This site asks a binder to cover an exposed face of β-strands, where valines and aromatic rings lie among polar side chains, together with an adjoining loop. The chemical problem is to bury the nonpolar surface without leaving nearby polar groups short of partners. The target is an Hcp1 family type VI secretion system effector from Burkholderiaceae, and the binder is a helical miniprotein of 64 residues. All structures and effects on binding are computed rather than measured.

Target sequence: MSDTNIFMKIAGVKGEAAAAGHVGEIDVLSWQWEMHQDARGESRHKRATIENMNFVQRVNLASSSLLQMLLQNTVASEGVLTVLAPNAQSSTTPLGKIIPPKPTLQIFMKKVMVHRIVPYGTAYGHFENVVISFEEFKREYTPQSIEGVACGVATVLYRMCDD

Starting binder: GLAGMRPYAKGEKDFREWLKSMVIVAKAVLAVLQKEARKNNSPLAQADIRKVKDDIAEAQRLLQ

Modelled complex:
């Protein structure tokens, strides 16, 4: 099994993930995302600022596609960041169908663009920080019990008014 | 050093964004190198770790 529990899917981009339910997605080492509210006092109508998301990957099949998106200012129709619980396991239906483990967090994005790619390499390997934007997101958090049973879904949906 | 990249940036805001991204990726690299050194420690592995730590420290200093 991979050491990573985090995957990025971007429409039209093929990575090297092998995990059940995520084959061909991007294995993600880490990610960061920021949102903040700068409104003070009387300005309760000011919208929060949603910053771009970034992730770290090893150089892989996706690296060329992501660079091409950046160079051509390409818009991918959708993206999905998926975070699995540390002990997530596949299950099998009575008919033998493999059911991938349920994520604890998913962020669904619309109209994804690549803004920055910062490579960093050593003799050991080559890594990249990739910065993406999107026009809309839906964040779904799924708490799990001690027994791993999902206990509902907490959802935030937001459409940005950029450009 | 990292300050040598400043002339290639499109201003101080762009340079600071590059530094932030570099810190993020360098920290991920450091974690990988440290994990591998626990399995197979060597003077060369420790030299790589030190170089990455120095890059992170320089970037953080420049971001102050």
């Amino acid at each position: 099994m991979s050491d990573t529990n985090i995957f990025m899917k971007i429409a039209g981009v093929k990575g090297e993930a092998a995990a059940a339910g995520h084959v061909g997605e991007i294995d993600v080492l880490s990610w960061q995302w920021e949102m903040h509210q700068d409104a003070r006092g009387e300005s309760r109508h000011k919208r929060a600022t949603i910053e771009n998301m970034n992730f770290v990957q090893r150089v892989n099949l996706a690296s060329s596609s992501l660079l091409q998106m950046l160079l051509q200012n390409t818009v991918a129709s959708e993206g999905v960041l998926t975070v699995l619980a540390p002990n997530a396991q596949s299950s099998t239906t009575p008919l033998g169908k493999i059911i991938p483990p349920k994520p604890t967090l998913q962020i669904f994005m619309k109209k994804v663009m690549v803004h920055r790619i910062v490579p960093y390499g050593t003799a050991y390997g080559h890594f990249e920080n990739v910065v993406i934007s999107f026009e809309e997101f839906k964040r779904e958090y799924t708490p799990q019990s001690i027994e791993g049973v999902a206990c509902g879904v907490a959802t935030v949906l937001y459409r940005m008014c950029d450009d | 050093g990292l300050a040598g990249m400043r002339p290639y940036a499109k201003g101080e805001k762009d340079f600071r964004e590059w530094l932030k991204s570099m810190v993020i990726v360098a920290k991920a690299v450091l974690a990988v190198l440290q994990k591998e050194a626990r399995k197979n420690n060597s003077p060369l592995a420790q030299a790589d770790i030190r170089k990455v730590k120095d890059d992170i420290a320089e970037a953080q200093r420049l971001l102050q």

In the starting design, which is the first lead, the binder's second helix lies across the target's Val56, Val118, Tyr120 and Phe127 and reaches Tyr124 in the loop. The third helix meets Tyr120 through the binder's Val52 and Asp55.

## Step 1: Ala9 and Asp48

With phenylalanine in place of Ala9 and glutamate in place of Asp48, the binder is predicted to bind better. Position 9, in a loop, makes no lasting target contact in either form. Asp48, on the third helix, makes none either, but the longer glutamate hydrogen-bonds to the backbone of the target's Ala123 and packs against Ala123 and Tyr124. Binder residues Leu44 and Ala45 also engage Tyr124, as Val32 and Glu36 give up packing there, and Asp14 loses its salt bridge to the target's Arg116. Glutamate's reach is a plausible cause, though the two swaps are not tested separately. Both enter the current lead.

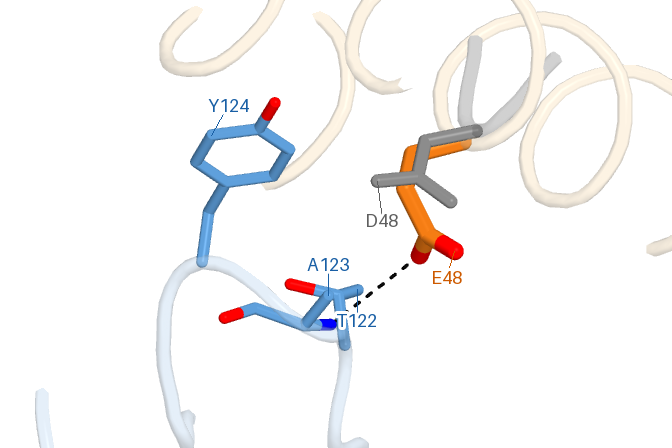
Glutamate in place of Asp48, with the old side chain in gray, the new one in orange and the target's Thr122, Ala123 and Tyr124 in blue. Only one of the repeated predictions is pictured each time, with dashes for its possible hydrogen bonds; the text counts only contacts that most of the models share.

## Step 2: Lys39

Phenylalanine in place of Lys39 leaves predicted binding about the same. Neither side chain holds a contact from this part of the second helix, so the ring apparently has nothing to cover. A salt bridge appears between the binder's Lys35 and the target's Asp3 without evident benefit, and the lead stands.

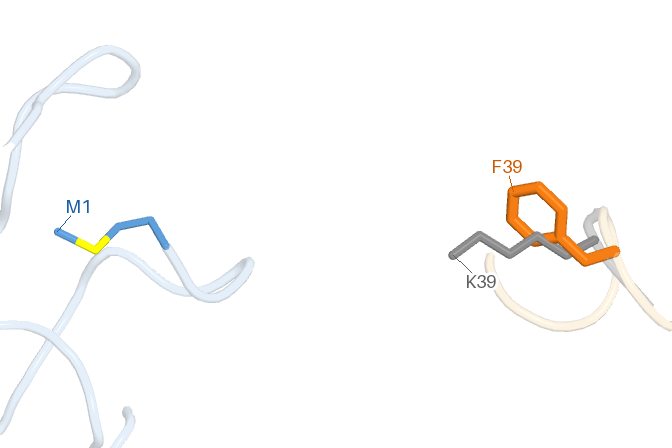
Phenylalanine in place of Lys39, shown with the target's Met1.

## Step 3: Ala28

Leucine in place of Ala28 is predicted to destabilize the complex greatly. Alanine rests on the target's Val56, and leucine also reaches the target's Leu29. However, the binder's Ile24 stops packing against Asn129, and Glu48 loses its hydrogen bond to Ala123. The larger side chain probably shifts the helix on the sheet, so alanine stays.

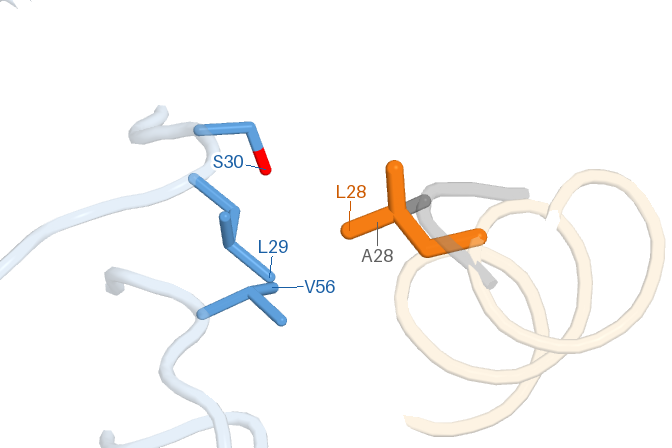
Leucine in place of Ala28, with the target's Leu29, Ser30 and Val56.

## Step 4: Ala26

Predicted binding is weaker with proline in place of Ala26. Both touch the target's Tyr120, but the binder's Met22, Ile24 and Val25 each lose some packing against the strands. Proline lacks the amide hydrogen that a helix needs, and probably distorts the second helix here. The swap is dropped.

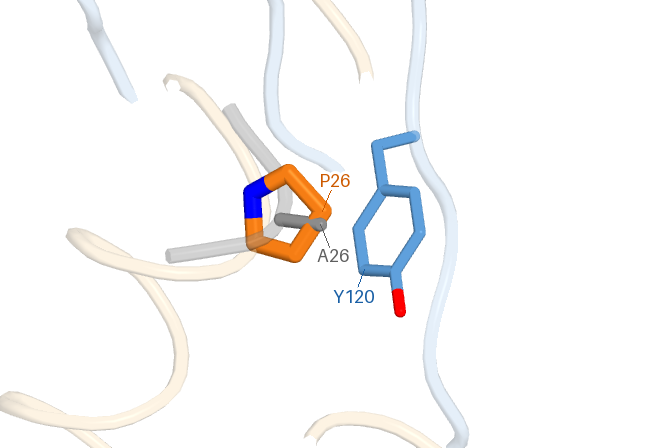
Proline in place of Ala26, beside the target's Tyr120.

## Step 5: Lys51

Arginine in place of Lys51 is predicted to stabilize the complex. From the third helix, lysine only grazes the target's Tyr120, whereas arginine hydrogen-bonds to the backbone of the target's Gly121. The binder's Ser42 also gains a hydrogen bond to Tyr124. The long reach and multiple donors of arginine seem well suited to an exposed backbone carbonyl. Arg51 joins the current lead.

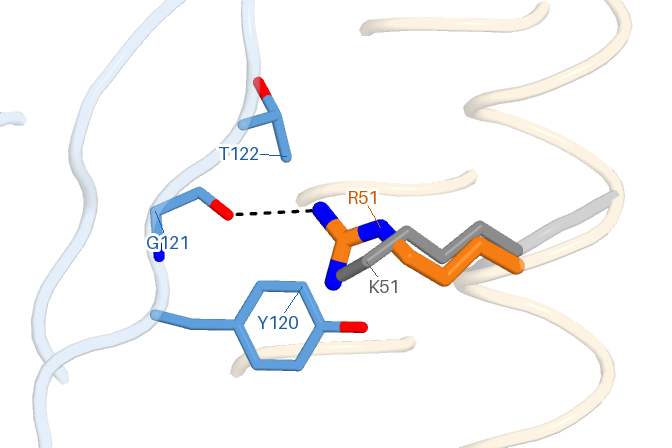
Arginine in place of Lys51, with the target's Tyr120, Gly121 and Thr122.

## Step 6: Pro43 and Arg61

Alanine in place of Pro43, together with glutamine in place of Arg61, has little effect on predicted binding. These positions lie at opposite ends of the third helix and have no persistent target contact before or after. Neither swap is kept.

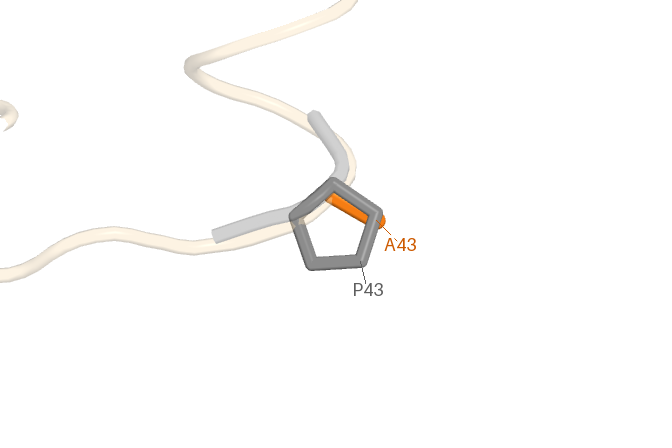
Alanine in place of Pro43, with no target residue close enough to draw.

## Step 7: Asp14

With serine in place of Asp14, the design is predicted to bind about as well as the current lead. Aspartate, early in the second helix, now only brushes the target's Arg116, and serine does likewise. The negative charge appears to contribute little here, and the lead is unchanged.

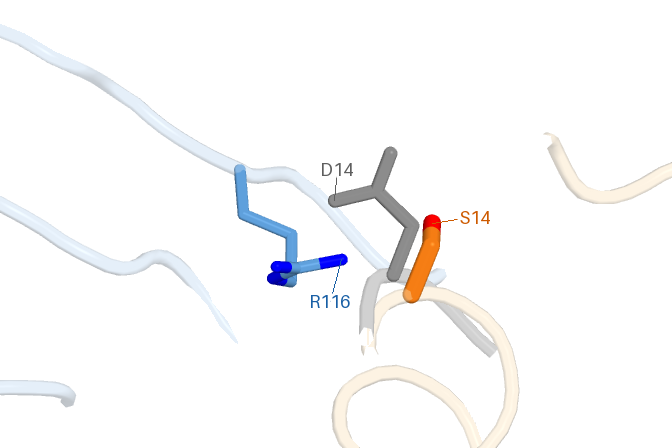
Serine in place of Asp14, near the target's Arg116.

## Step 8: Ser42

Threonine in place of Ser42 makes no appreciable difference to predicted binding. Both residues hydrogen-bond to the target's Tyr124 from the loop before the third helix. The shared hydroxyl presumably serves equally well with or without an added methyl group. Serine remains.

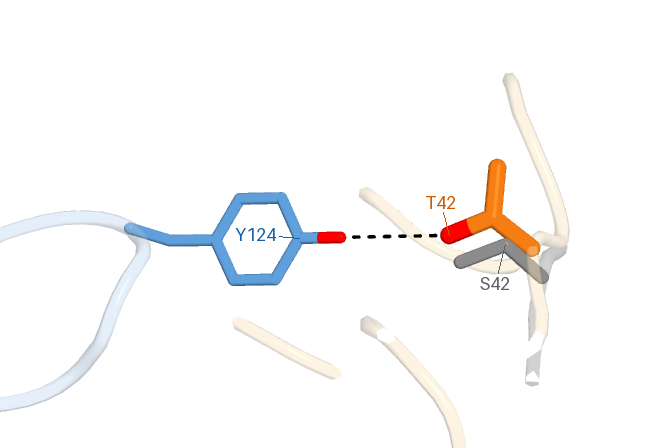
Threonine in place of Ser42, with the target's Tyr124.

## Step 9: Val29

The binder is predicted to bind far worse with tryptophan in place of Val29. Valine, in the second helix, fits against the target's Tyr120 and Phe127. The variant yields no reliable bound structure, so its contacts cannot be read, but the indole is probably too large for this space. Valine is retained.

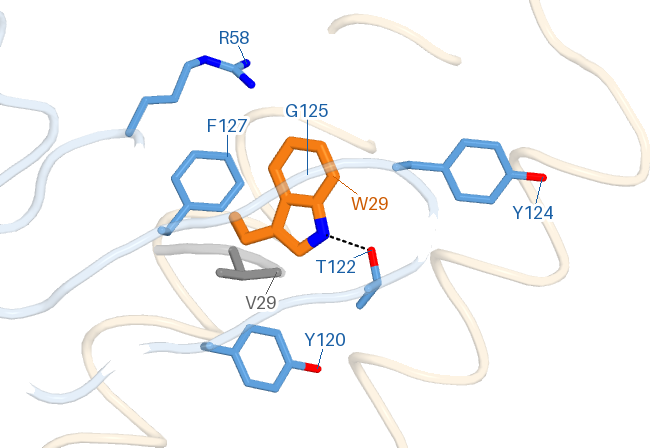
Tryptophan in place of Val29, with the target's Arg58, Tyr120, Tyr124 and Phe127 among the residues drawn.

## Step 10: Pro43

Alanine in place of Pro43, this time alone, leaves predicted binding essentially unchanged. Neither residue settles against the target. Read with step 6, this suggests that both swaps there are individually neutral. The current lead keeps proline.

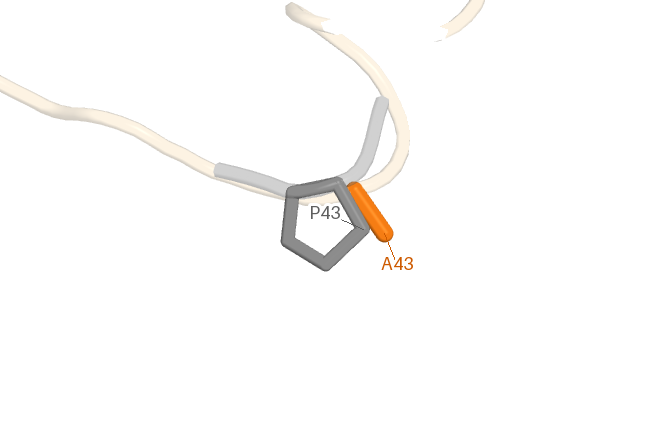
Alanine in place of Pro43, too far from the target for any of its residues to be drawn.

## Step 11: Asp55

Predicted binding is much weaker with tryptophan in place of Asp55. Aspartate both hydrogen-bonds to the target's Tyr120 and packs against it, while tryptophan hardly meets it. The binder's Ser42 and Leu44 also lose their hold on the target loop. This suggests that the polar link helps to seat the third helix, and the swap is discarded.

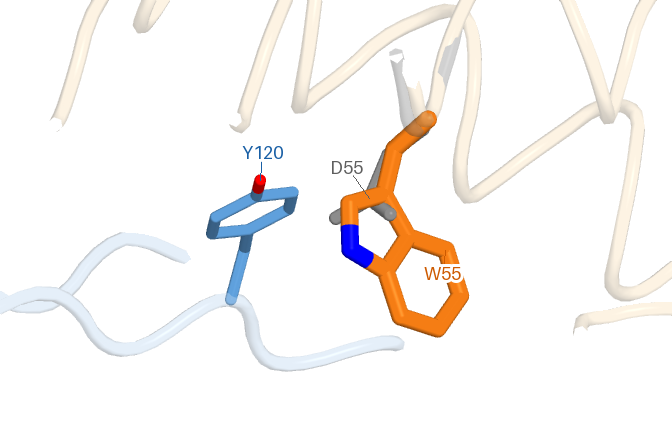
Tryptophan in place of Asp55, with the target's Tyr120.

## Step 12: Asp55

Leucine in place of Asp55 is predicted to destabilize the complex severely. Leucine is close to aspartate in shape and still packs against the target's Tyr120, but cannot hydrogen-bond to it. Binder residues Ser42, Leu44 and Ala45 lose contacts with the target loop. Both replacements thus point to a need for an acceptor facing the tyrosine hydroxyl. Aspartate stays.

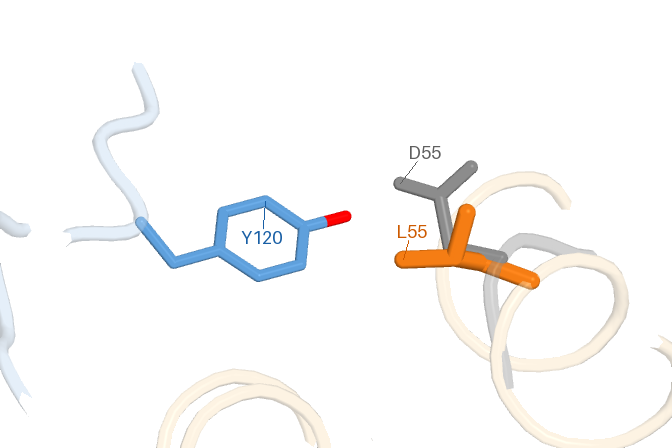
Leucine in place of Asp55, with the target's Tyr120.

## Step 13: Val29

With leucine in place of Val29, the design is predicted to bind much worse. Leucine keeps valine's contacts with the target's Tyr120 and Phe127 and adds Gly121 and Gly125, yet the binder's Ser42 and Leu44 come away from the target loop. As with tryptophan, excess bulk is the likely cause, and touching more residues does not ensure a better fit. The lead keeps valine.

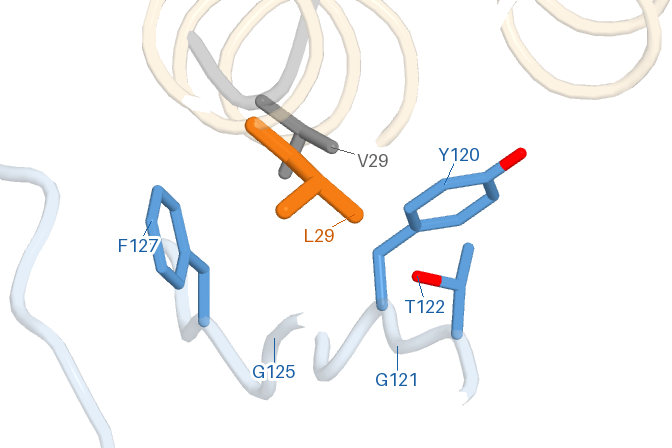
Leucine in place of Val29, with the target's Tyr120, Gly121, Thr122, Gly125 and Phe127.

## Step 14: Met22 and Ala28

Tyrosine in place of Met22, combined with lysine in place of Ala28, makes predicted binding far weaker. In the current lead, methionine covers the target's Val118 and Tyr120, and alanine meets Val56. The variant's binding mode is too uncertain to interpret. A rigid ring might crowd the first site, or a long, charged side chain the second, but their effects cannot be separated. Neither is carried forward.

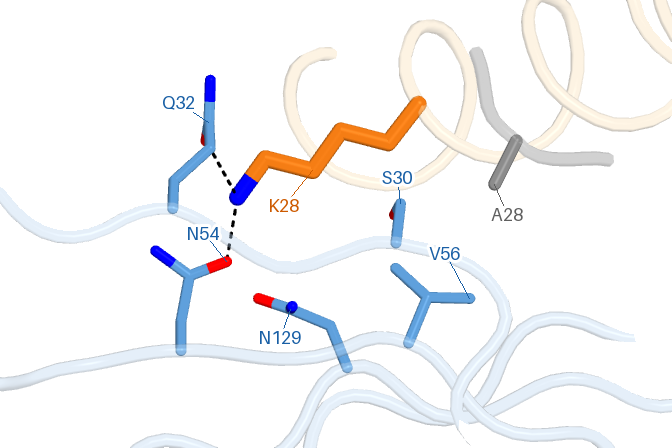
Lysine in place of Ala28, with the target's Ser30, Gln32, Asn54, Val56 and Asn129.

## Step 15: Glu17

Alanine in place of Glu17 is predicted to be roughly neutral for binding. Both residues, on the second helix, make only marginal contact with the target's Arg116. As at the binder's position 14, an acid near this arginine appears dispensable. The lead stands.

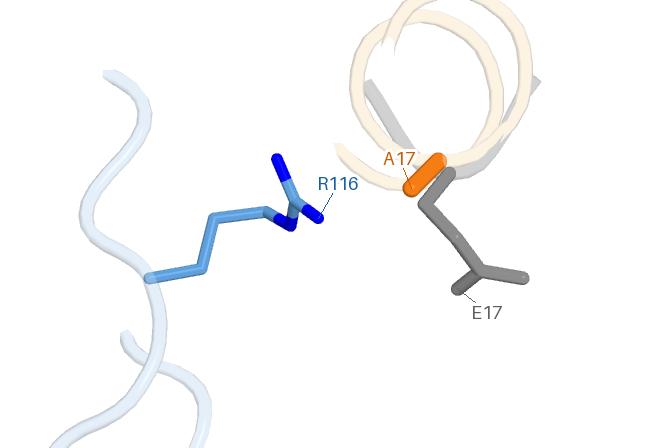
Alanine in place of Glu17, near the target's Arg116.

## Step 16: Leu33

Glutamine in place of Leu33 is predicted to destabilize the complex markedly. Both pack against the target's Tyr124 from the second helix, but with glutamine the binder's Ser42, Leu44 and Ala45 lose contacts with the target loop. A polar amide is probably a poor substitute for the nonpolar surface that supports this ring. Leucine is kept.

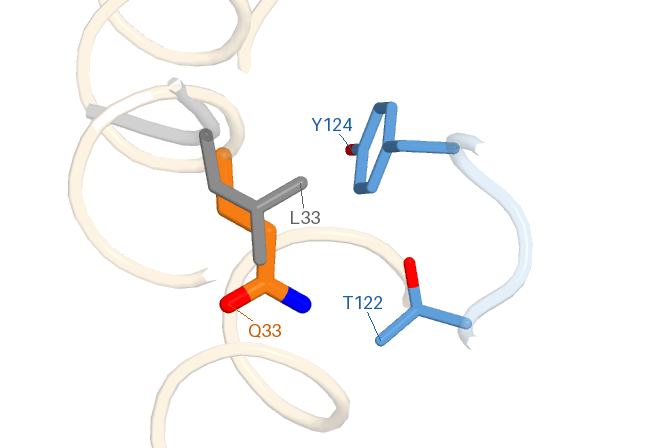
Glutamine in place of Leu33, with the target's Thr122 and Tyr124.

## Step 17: Ile24

Predicted binding is stronger with leucine in place of Ile24. Isoleucine lies against the target's Gln32 and Asn129. Leucine keeps both and extends to Asn54, while the binder's neighboring Val25 gains packing against Asn129. The two isomers are the same size, so the gain probably comes from shape, with a branch farther from the backbone that fits over these amide side chains. Leu24 enters the current lead.

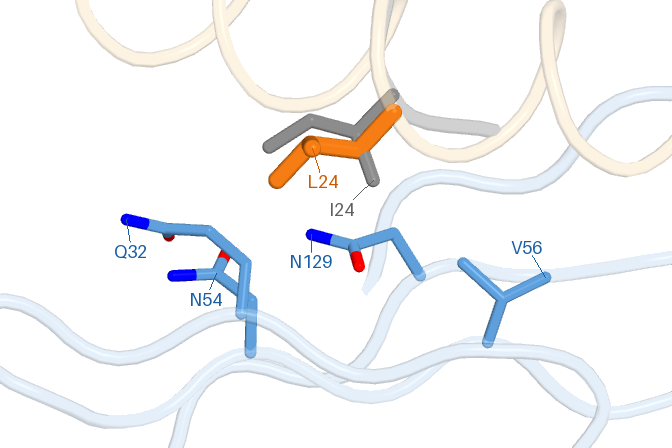
Leucine in place of Ile24, with the target's Gln32, Asn54, Val56 and Asn129.

## Step 18: Ala26

The design with phenylalanine in place of Ala26 is predicted to bind far worse. Alanine sits against the target's Tyr120, and no dependable arrangement of the complex emerges for the variant. Together with the proline result, this suggests that the position needs a residue both small and favorable to a helix. Alanine remains.

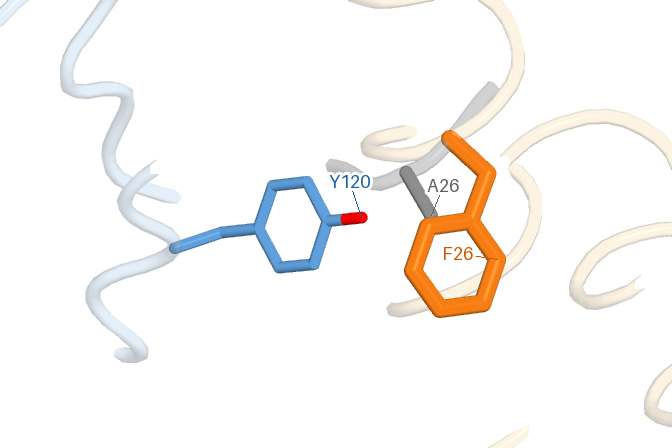
Phenylalanine in place of Ala26, beside the target's Tyr120.

## Step 19: Trp18

Aspartate in place of Trp18 weakens predicted binding. Tryptophan, on the second helix, covers the target's Val118, whereas aspartate forms a salt bridge with Arg116. The binder's Met22 also leaves Val118, and Glu48 loses its hydrogen bond to Ala123. An exposed ion pair apparently does not repay the lost nonpolar packing, so tryptophan stays.

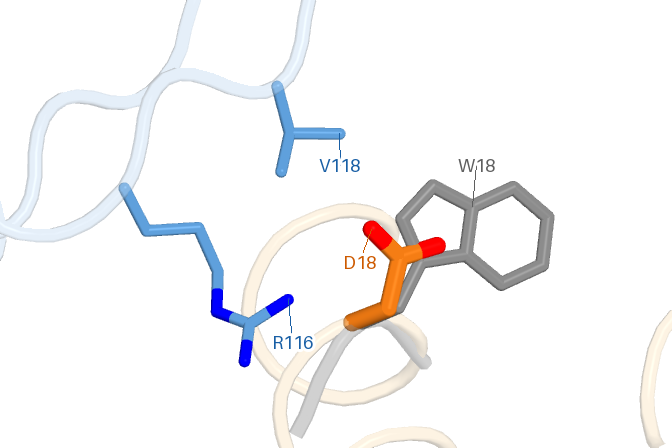
Aspartate in place of Trp18, with the target's Arg116 and Val118.

## The resulting design

The best design is the lead from step 17, which carries Phe9, Leu24, Glu48 and Arg51. It is predicted to bind far better than the starting design, and its interface is modelled with confidence.

Final binder: GLAGMRPYFKGEKDFREWLKSMVLVAKAVLAVLQKEARKNNSPLAQAEIRRVKDDIAEAQRLLQ

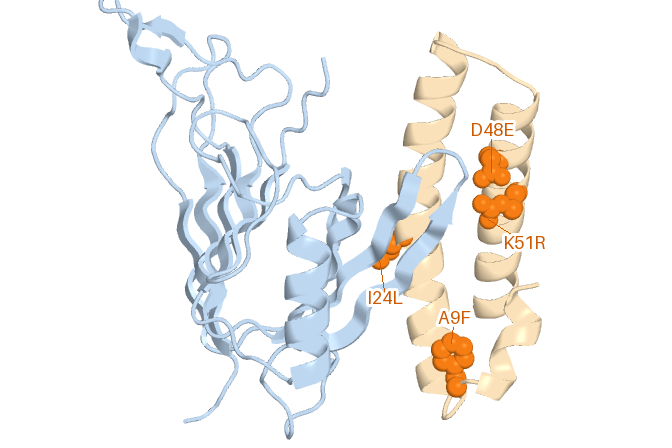
The whole final complex, with the target in pale blue, the binder in pale orange and the side chains that differ from the start as orange spheres.

## What the target wants

The predictions favor a closely fitted, mostly nonpolar helix face against the strands. The binder's Trp18 and Met22 cover the target's Val118, Leu24 lies over Gln32, Asn54 and Asn129, and Ser21 hydrogen-bonds to Asn129. Binder residues Val25 and Val29 meet the target's Tyr120 and Phe127. Alanine is preferred at binder positions 26 and 28, valine at 29, and nonpolar leucine at 33, beside the target's Tyr124.

Around this core, the predictions favor polar groups with specific partners. The binder's Asp55 hydrogen-bonds to the target's Tyr120, Arg51 and Glu48 reach the backbone of Gly121 and Ala123, and serine or threonine at position 42 meets Tyr124. Binder positions 14, 17, 39, 43 and 61 tolerate the swaps tried, even though Asp14 regains its salt bridge to Arg116 in the final model.

The changes to avoid, on these predictions, are added bulk at binder positions 26, 28 and 29, proline within the second helix, a polar group in place of Trp18 or Leu33, and loss of the hydrogen bond from Asp55.